Nanobody variants against Pyrococcus abyssi eIF2α

The target is translation initiation factor 2 subunit alpha (eIF2α) from Pyrococcus abyssi: AREYPEEGEFVVATVKRIHNYGAFLELDEYPGKEAFMHISEVASTWVRNIRDYLKEGQKVVAKVIRVDPRKGHIDLSLRRVTQQQRKAKLQEFKRAQKAENLLKLAAEKLGKDFETAWREVWVPLEEEWGEVYAAFEDAAKDGIDVLKGHVPDEWLPVLKEIIDNYVEVPTVTIDAEFEITVPKPNGVEIIKEALIRARDRANKEKDVEVKFTYLGAPRYRIDITAPDYYKAEEVLESIAEEILRVIKEAGGEATLLRKEK

The starting nanobody, numbered sequentially like the target, is: QVQLQESGGGLVQAGGSLRLSCAASGNIFRHFAMGWYRQAPGKEREFVATITSGGSTYYADSVKGRFTISRDNAKNTVYLQMNSLKPEDTAVYYCAAELSGYWYEGKPDEYDFWGQGTQVTVSS

Here is the predicted structure of the unmutated complex.
Amino acid sequence: AREYPEEGEFVVATVKRIHNYGAFLELDEYPGKEAFMHISEVASTWVRNIRDYLKEGQKVVAKVIRVDPRKGHIDLSLRRVTQQQRKAKLQEFKRAQKAENLLKLAAEKLGKDFETAWREVWVPLEEEWGEVYAAFEDAAKDGIDVLKGHVPDEWLPVLKEIIDNYVEVPTVTIDAEFEITVPKPNGVEIIKEALIRARDRANKEKDVEVKFTYLGAPRYRIDITAPDYYKAEEVLESIAEEILRVIKEAGGEATLLRKEK
Amino acid sequence: QVQLQESGGGLVQAGGSLRLSCAASGNIFRHFAMGWYRQAPGKEREFVATITSGGSTYYADSVKGRFTISRDNAKNTVYLQMNSLKPEDTAVYYCAAELSGYWYEGKPDEYDFWGQGTQVTVSS
Repeated sequence: AREYPEEGEFVVATVKRIHNYGAFLELDEYPGKEAFMHISEVASTWVRNIRDYLKEGQKVVAKVIRVDPRKGHIDLSLRRVTQQQRKAKLQEFKRAQKAENLLKLAAEKLGKDFETAWREVWVPLEEEWGEVYAAFEDAAKDGIDVLKGHVPDEWLPVLKEIIDNYVEVPTVTIDAEFEITVPKPNGVEIIKEALIRARDRANKEKDVEVKFTYLGAPRYRIDITAPDYYKAEEVLESIAEEILRVIKEAGGEATLLRKEK
Repeated sequence: QVQLQESGGGLVQAGGSLRLSCAASGNIFRHFAMGWYRQAPGKEREFVATITSGGSTYYADSVKGRFTISRDNAKNTVYLQMNSLKPEDTAVYYCAAELSGYWYEGKPDEYDFWGQGTQVTVSS
């Protein structure tokens, strides 16, 4: 771990003091280091009032433009950070902090200090996944067994509990339409039962949610939420196969209509 | 699964006071940043106040000086003391938790968990 950031590095910093000529910030990733941002580096346009851009306590993503370790001087720039660079760095920082907080909780529950948790869990997961929170997301999605062999087994039960409670699985949603008819006096009830049964069966799967919306005869919309597009398409195909079969057996007709957005 | 439960809402006359509470499940409360948001009918959910895990507080301009956010980590509870209430404060108030423990821009999508909300109605 470096004591000072490198010139050109993007850092998260907390605004501590604001003056007319610039602001002083603490570097969140470099404990004990304070940096300065001159007013000319706050925005690419003319800055009339620095307080229109910065507030005390605010965390910003800034580019390091000068480091002088002998004097302890670090200069930062906001204007040299694109929105894409800011978004990426902030997301990385937030995800790292979330993972750290969850690991602290796991360590407390297991009766271990955080240094042990860092060495035994953080380092191996960061090495294998590149980002610890990504490992937690994979475990939330595919089960705790994805971590076996990467961390000592004694961590697995507590990590499972914490991940299940605090880590949301990223999901996607797709939609499609069915046209369904059953030319019988009780046709509507047959269709309703078939849709409910297929929905309820699919909703038993982990991290899968299926919803049907009646659009007016003969149209029905299906919305599928799943961990990724491959799984969402798999669920759609399975549901479509079941509905087409059941409706045909009842003497009706069903067609799946897809329009990709 | 983290659950947040608000309480303390109700009907109050303009100029009055209310104290909202939000109890959090789980033992990670001290690591959260906790926030209050509100949503009036037909309006977007708006930021009211945030308290970081370190105890720093931030307020929307519209409530600064009238509302005070505080936390009790031993009870896993965050509070919003609302004084000098105005009819424009009428809204459903939501408690929210952010796992990194910091305050960024105060946007609703920064928060990981939300409560169900409690109604505050301020009559003129």

All structures and changes in binding described here are predictions, not measurements.

Carrying L99Q, the binder is predicted to attach about as firmly as the starting sequence, which remains the parent. In CDR3, L99 rests against target K98 and Y166. Glutamine gives up Y166 but keeps K98 and the backbone hydrogen bond to target N101. Nearby contacts shift too, and a new hydrogen bond from binder N27 to Y166 may offset the loss.

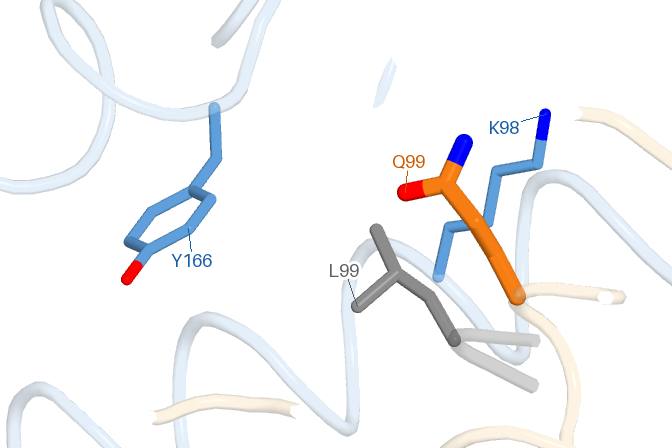
L99Q beside target K98 and Y166, with the old side chain gray, the new one orange and target residues blue. These views use one predicted model apiece and draw its polar contacts as dashes; the discussion ignores those that don't recur across predictions.

Our model estimates that Y104Q, also in CDR3, leaves binding about the same, so it is not kept. The tyrosine lies against target K59, L90 and K94. Glutamine reaches only K59 but hydrogen bonds to its backbone, perhaps an even trade for the lost packing.

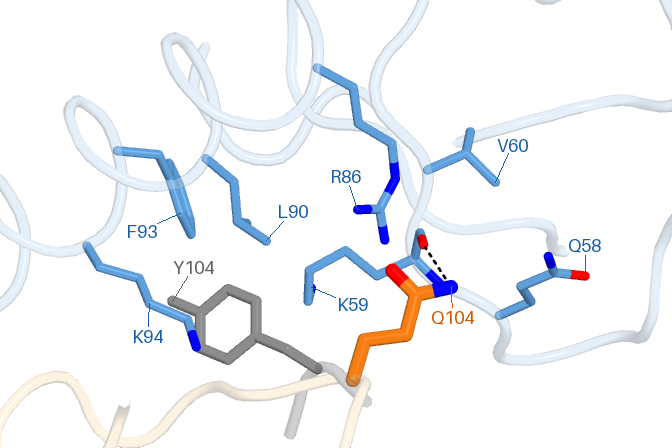
Y104Q with target K59, L90, F93 and K94.

A single edit is made to CDR3: Y102W. The predicted outcome is essentially no change in binding, and the parent sequence stands. Y102 touches target K59, F93 and Q97, whereas the larger tryptophan meets only K59. The contacts do not clearly explain why this costs so little.

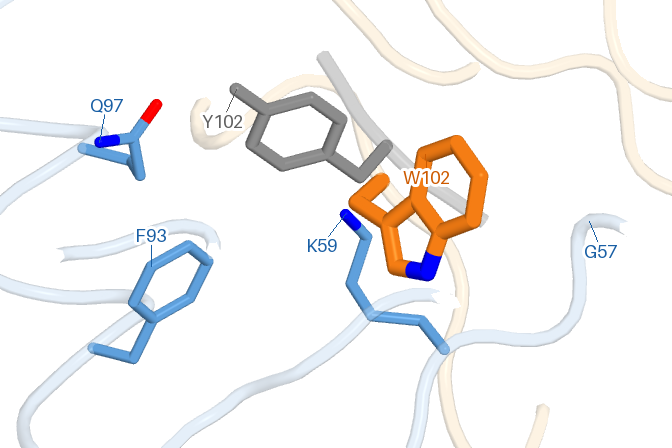
Y102W with target K59, F93 and Q97.

All told, the Y104F variant is predicted to bind more strongly, and it becomes the parent sequence. Phenylalanine keeps the tyrosine's contacts with target K59, L90 and K94 and adds V12 and F93. These hydrophobic residues and the lysines' hydrocarbon stems form a largely nonpolar site, which probably suits a ring that has no hydroxyl to pull out of water.

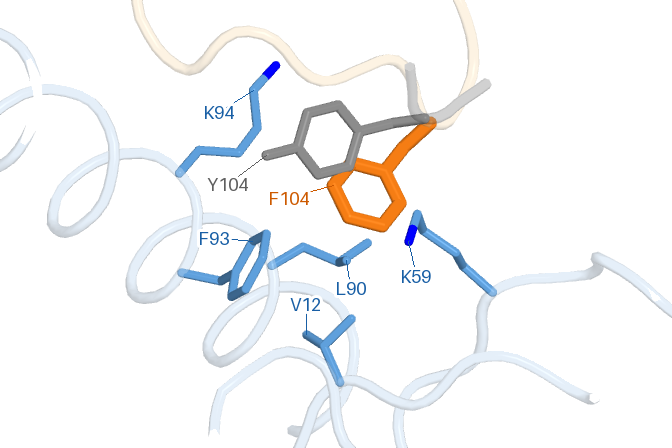
Y104F among target V12, K59, L90, F93 and K94.

With the CDR3 edits S100W and F113T, the binder is expected to attach far less firmly, and both are dropped. In the parent sequence, S100 sits against target K94 and F113 against target Y166. The variant cannot be placed reliably on the target, so its contacts are unknown. Tryptophan may crowd the target helix, or threonine may remove useful aromatic packing, but neither edit is tested alone.

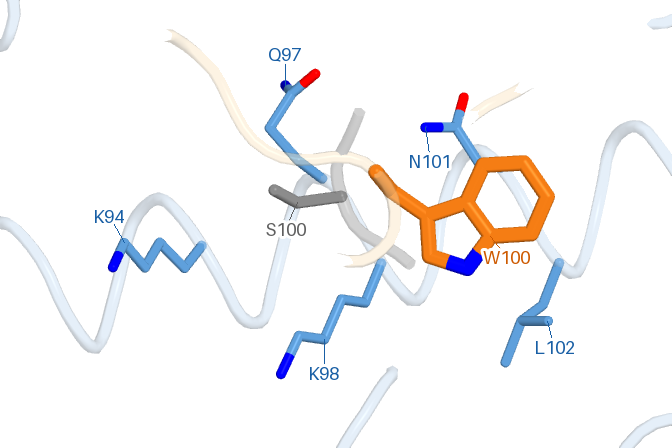
S100W with target K94, Q97, K98 and N101.

Our model estimates that F104Y with K107R diminishes binding, so the parent sequence stays. Tyrosine here touches the same target residues as phenylalanine. Further along CDR3, K107 has no stable partner, and arginine only grazes target Q83. The contacts explain little, although the decline agrees with the earlier preference for phenylalanine at binder position 104.

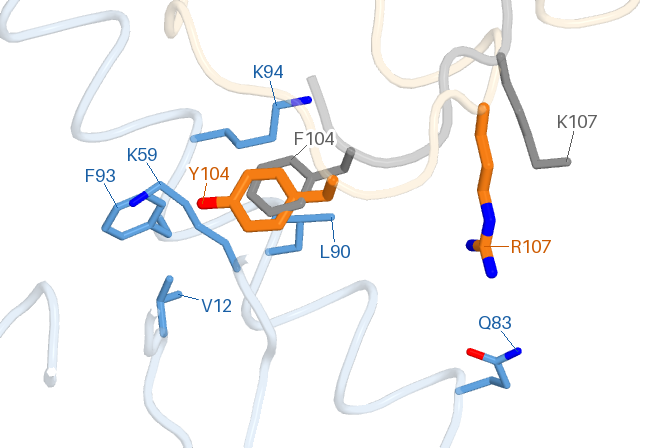
F104Y and K107R with target V12, K59, Q83, L90, F93 and K94.

Two edits are made to the binder: H31Y in CDR1 and K107T in CDR3. The predicted outcome is a large improvement in binding, and both enter the parent sequence. H31 touches only target N101, while tyrosine also lies along K104 and hydrogen bonds to E108. T107 just brushes target L90 and K94, though removing a positive charge near this basic helix may help. Binder E105 also gains a backbone hydrogen bond to target R86, while binder E98 loses a salt bridge to K94. The gain belongs to the pair of edits.

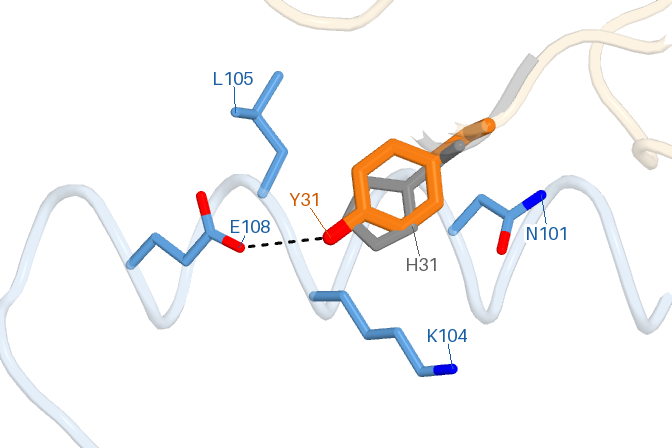
H31Y with target N101, K104, L105 and E108.

Overall, the CDR1 variant with N27W and Y31W binds more weakly in the model and is set aside. N27 has only glancing contact, whereas W27 spreads over target L105, K109, E161, I162, N165 and Y166. W31 covers target N101, K104, L105 and E108, gaining a backbone hydrogen bond to N101 but losing the bond to E108. Binder I28 loses its hold on L105 and Y166, so the bulky rings may displace useful packing even as they touch more of the target.

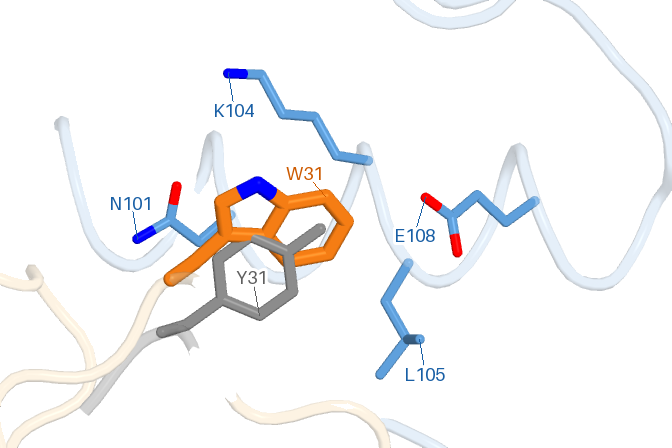
Y31W with target N101, K104, L105 and E108.

Carrying R30N, Y31W and E105D, the binder is predicted to attach far less firmly, and none is kept. In CDR1, N30 loses the arginine's salt bridge to target E108, and W31 loses the tyrosine's hydrogen bond to that residue. In CDR3, D105 swaps a backbone hydrogen bond to target R86 for a salt bridge. Depriving E108 of its partners is a plausible cause, though binder S100 also loses its backbone hydrogen bond to target N101.

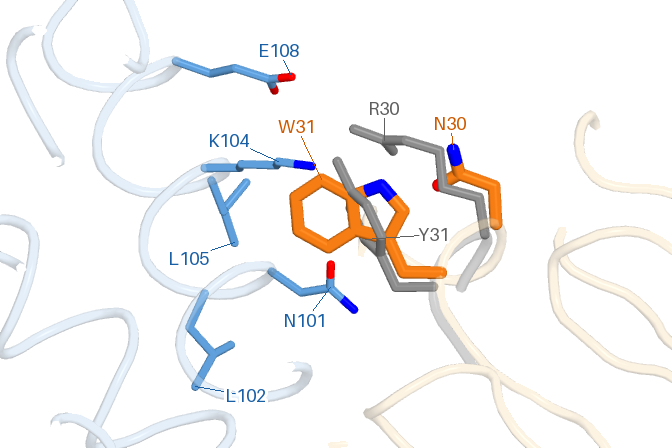
Y31W and R30N with target N101, K104, L105 and E108.

Our model estimates that N27S, Y31L and Y102F together diminish binding slightly, leaving the parent sequence in place. S27 gains a backbone hydrogen bond to target Y166, and F102 keeps the tyrosine's contacts with target K59, F93 and Q97. L31 retains target N101 but no longer reaches K104 or E108, which may account for the small decline.

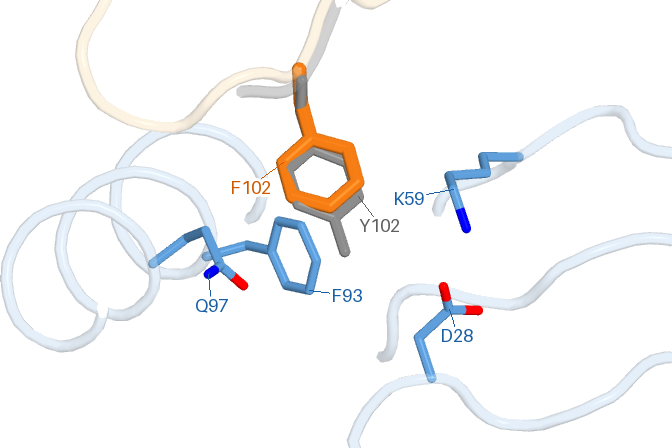
Y102F with target D28, K59, F93 and Q97.

Three edits are made to the binder: N27D in CDR1, and E98D and F113Y in CDR3. Predicted binding improves, and all three join the parent sequence. Where N27 only skims the surface, D27 forms a salt bridge with target K109, leans on L105 and hydrogen bonds to Y166. The shorter acid at binder position 98 moves its salt bridge from target K98 to K94. Y113 meets target Y166 more lightly than F113 does. The new charge pair with K109 is an attractive explanation, but no variant isolates it. In this complex, binder Y31 no longer shows its hydrogen bond to target E108.

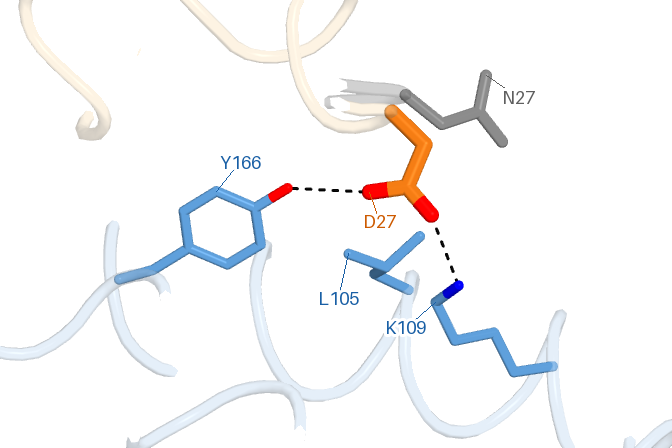
N27D with target L105, K109 and Y166.

All told, the variant with Y31M, F104V and D112Q is computed to bind more weakly and is not carried forward. M31 preserves the contacts with target N101 and K104. The smaller V104 holds target K59 and L90 but loses V12, F93 and K94, and neutral Q112 in CDR3 gives up the salt bridge to target K98. An underfilled nonpolar site and the missing charge pair could both contribute.

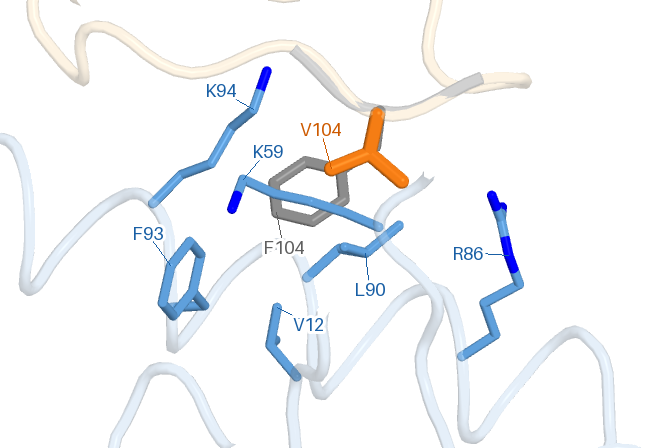
F104V with target V12, K59, L90, F93 and K94.

With I28Y, Y31H and G106Y, the binder is expected to attach slightly less firmly, so the parent sequence is retained. In CDR1, Y28 keeps target Y166 but trades L105 for N101 and L102, while H31 touches N101 and K104 as the tyrosine does. In CDR3, Y106 turns a faint contact with target R86 into a backbone hydrogen bond. The cost may lie elsewhere: binder D27 comes near the like-charged target E161, and binder L99 loses target L102.

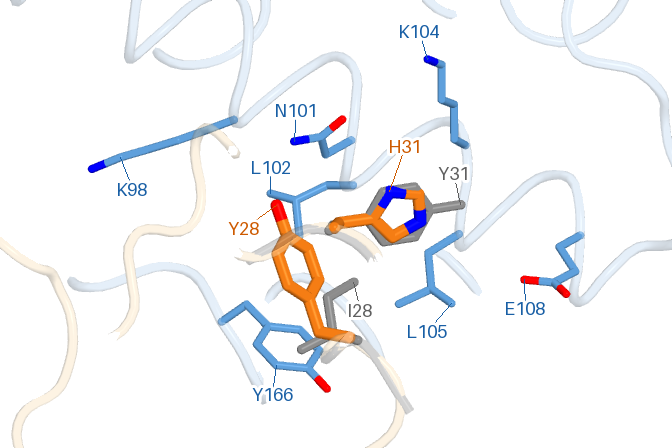
I28Y and Y31H with target N101, L102, K104, L105 and Y166.

Our model estimates that Y31R, D98Q and Y102S together diminish binding greatly, and they are discarded. R31 gains a hydrogen bond to target N101 and a salt bridge to E108, but brings positive charge close to K104. Q98 loses the salt bridge to target K94. S102 hydrogen bonds to target Q97 but gives up the ring's packing against K59, F93 and Q97. Repulsion, lost charge pairing and lost packing may together outweigh the new bonds.

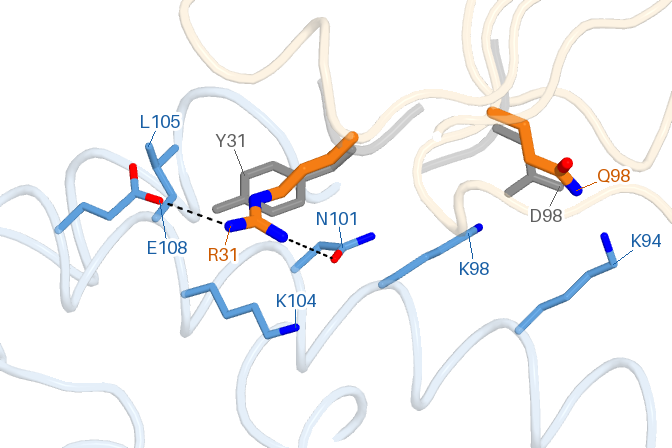
Y31R and D98Q with target K94, K98, N101, K104 and E108.

The best design overall carries N27D, H31Y, E98D, Y104F, K107T and F113Y. Its interface is modelled with confidence, and it is predicted to bind far more strongly than the start.

Its sequence is: QVQLQESGGGLVQAGGSLRLSCAASGDIFRYFAMGWYRQAPGKEREFVATITSGGSTYYADSVKGRFTISRDNAKNTVYLQMNSLKPEDTAVYYCAADLSGYWFEGTPDEYDYWGQGTQVTVSS

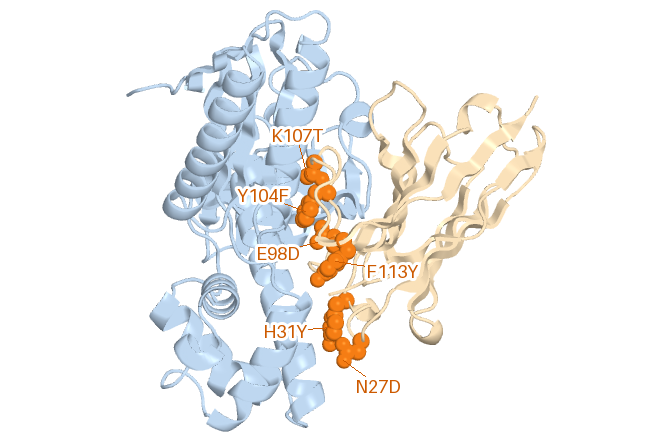
The whole final complex, with the target pale blue, the binder pale orange and side chains that differ from the start as orange spheres.

The predictions favor a binder whose CDR1 and CDR3 follow the target's lysine-rich helical surface with well-fitted rings and complementary charges. The clearest preference is phenylalanine at binder position 104, against target V12, L90 and F93. Binder position 102 accepts tyrosine or tryptophan beside target K59, and position 99 accepts leucine or glutamine, with its backbone bonded to target N101. On the less direct evidence of combined edits, the predictions favor binder Y31 against target N101 and K104, binder I28 against target L105 and Y166, and binder R30 paired with target E108. They also favor acids at binder positions 27, 98 and 112, facing target K109, K94 and K98 respectively, and a small neutral residue at 107.

The binder edits to avoid, all seen only in combination, are tryptophan at 27, 31 or 100, small side chains replacing the rings at 102, 104 or 113, neutral replacements at 30, 98 or 112, and positive charge beside target K104.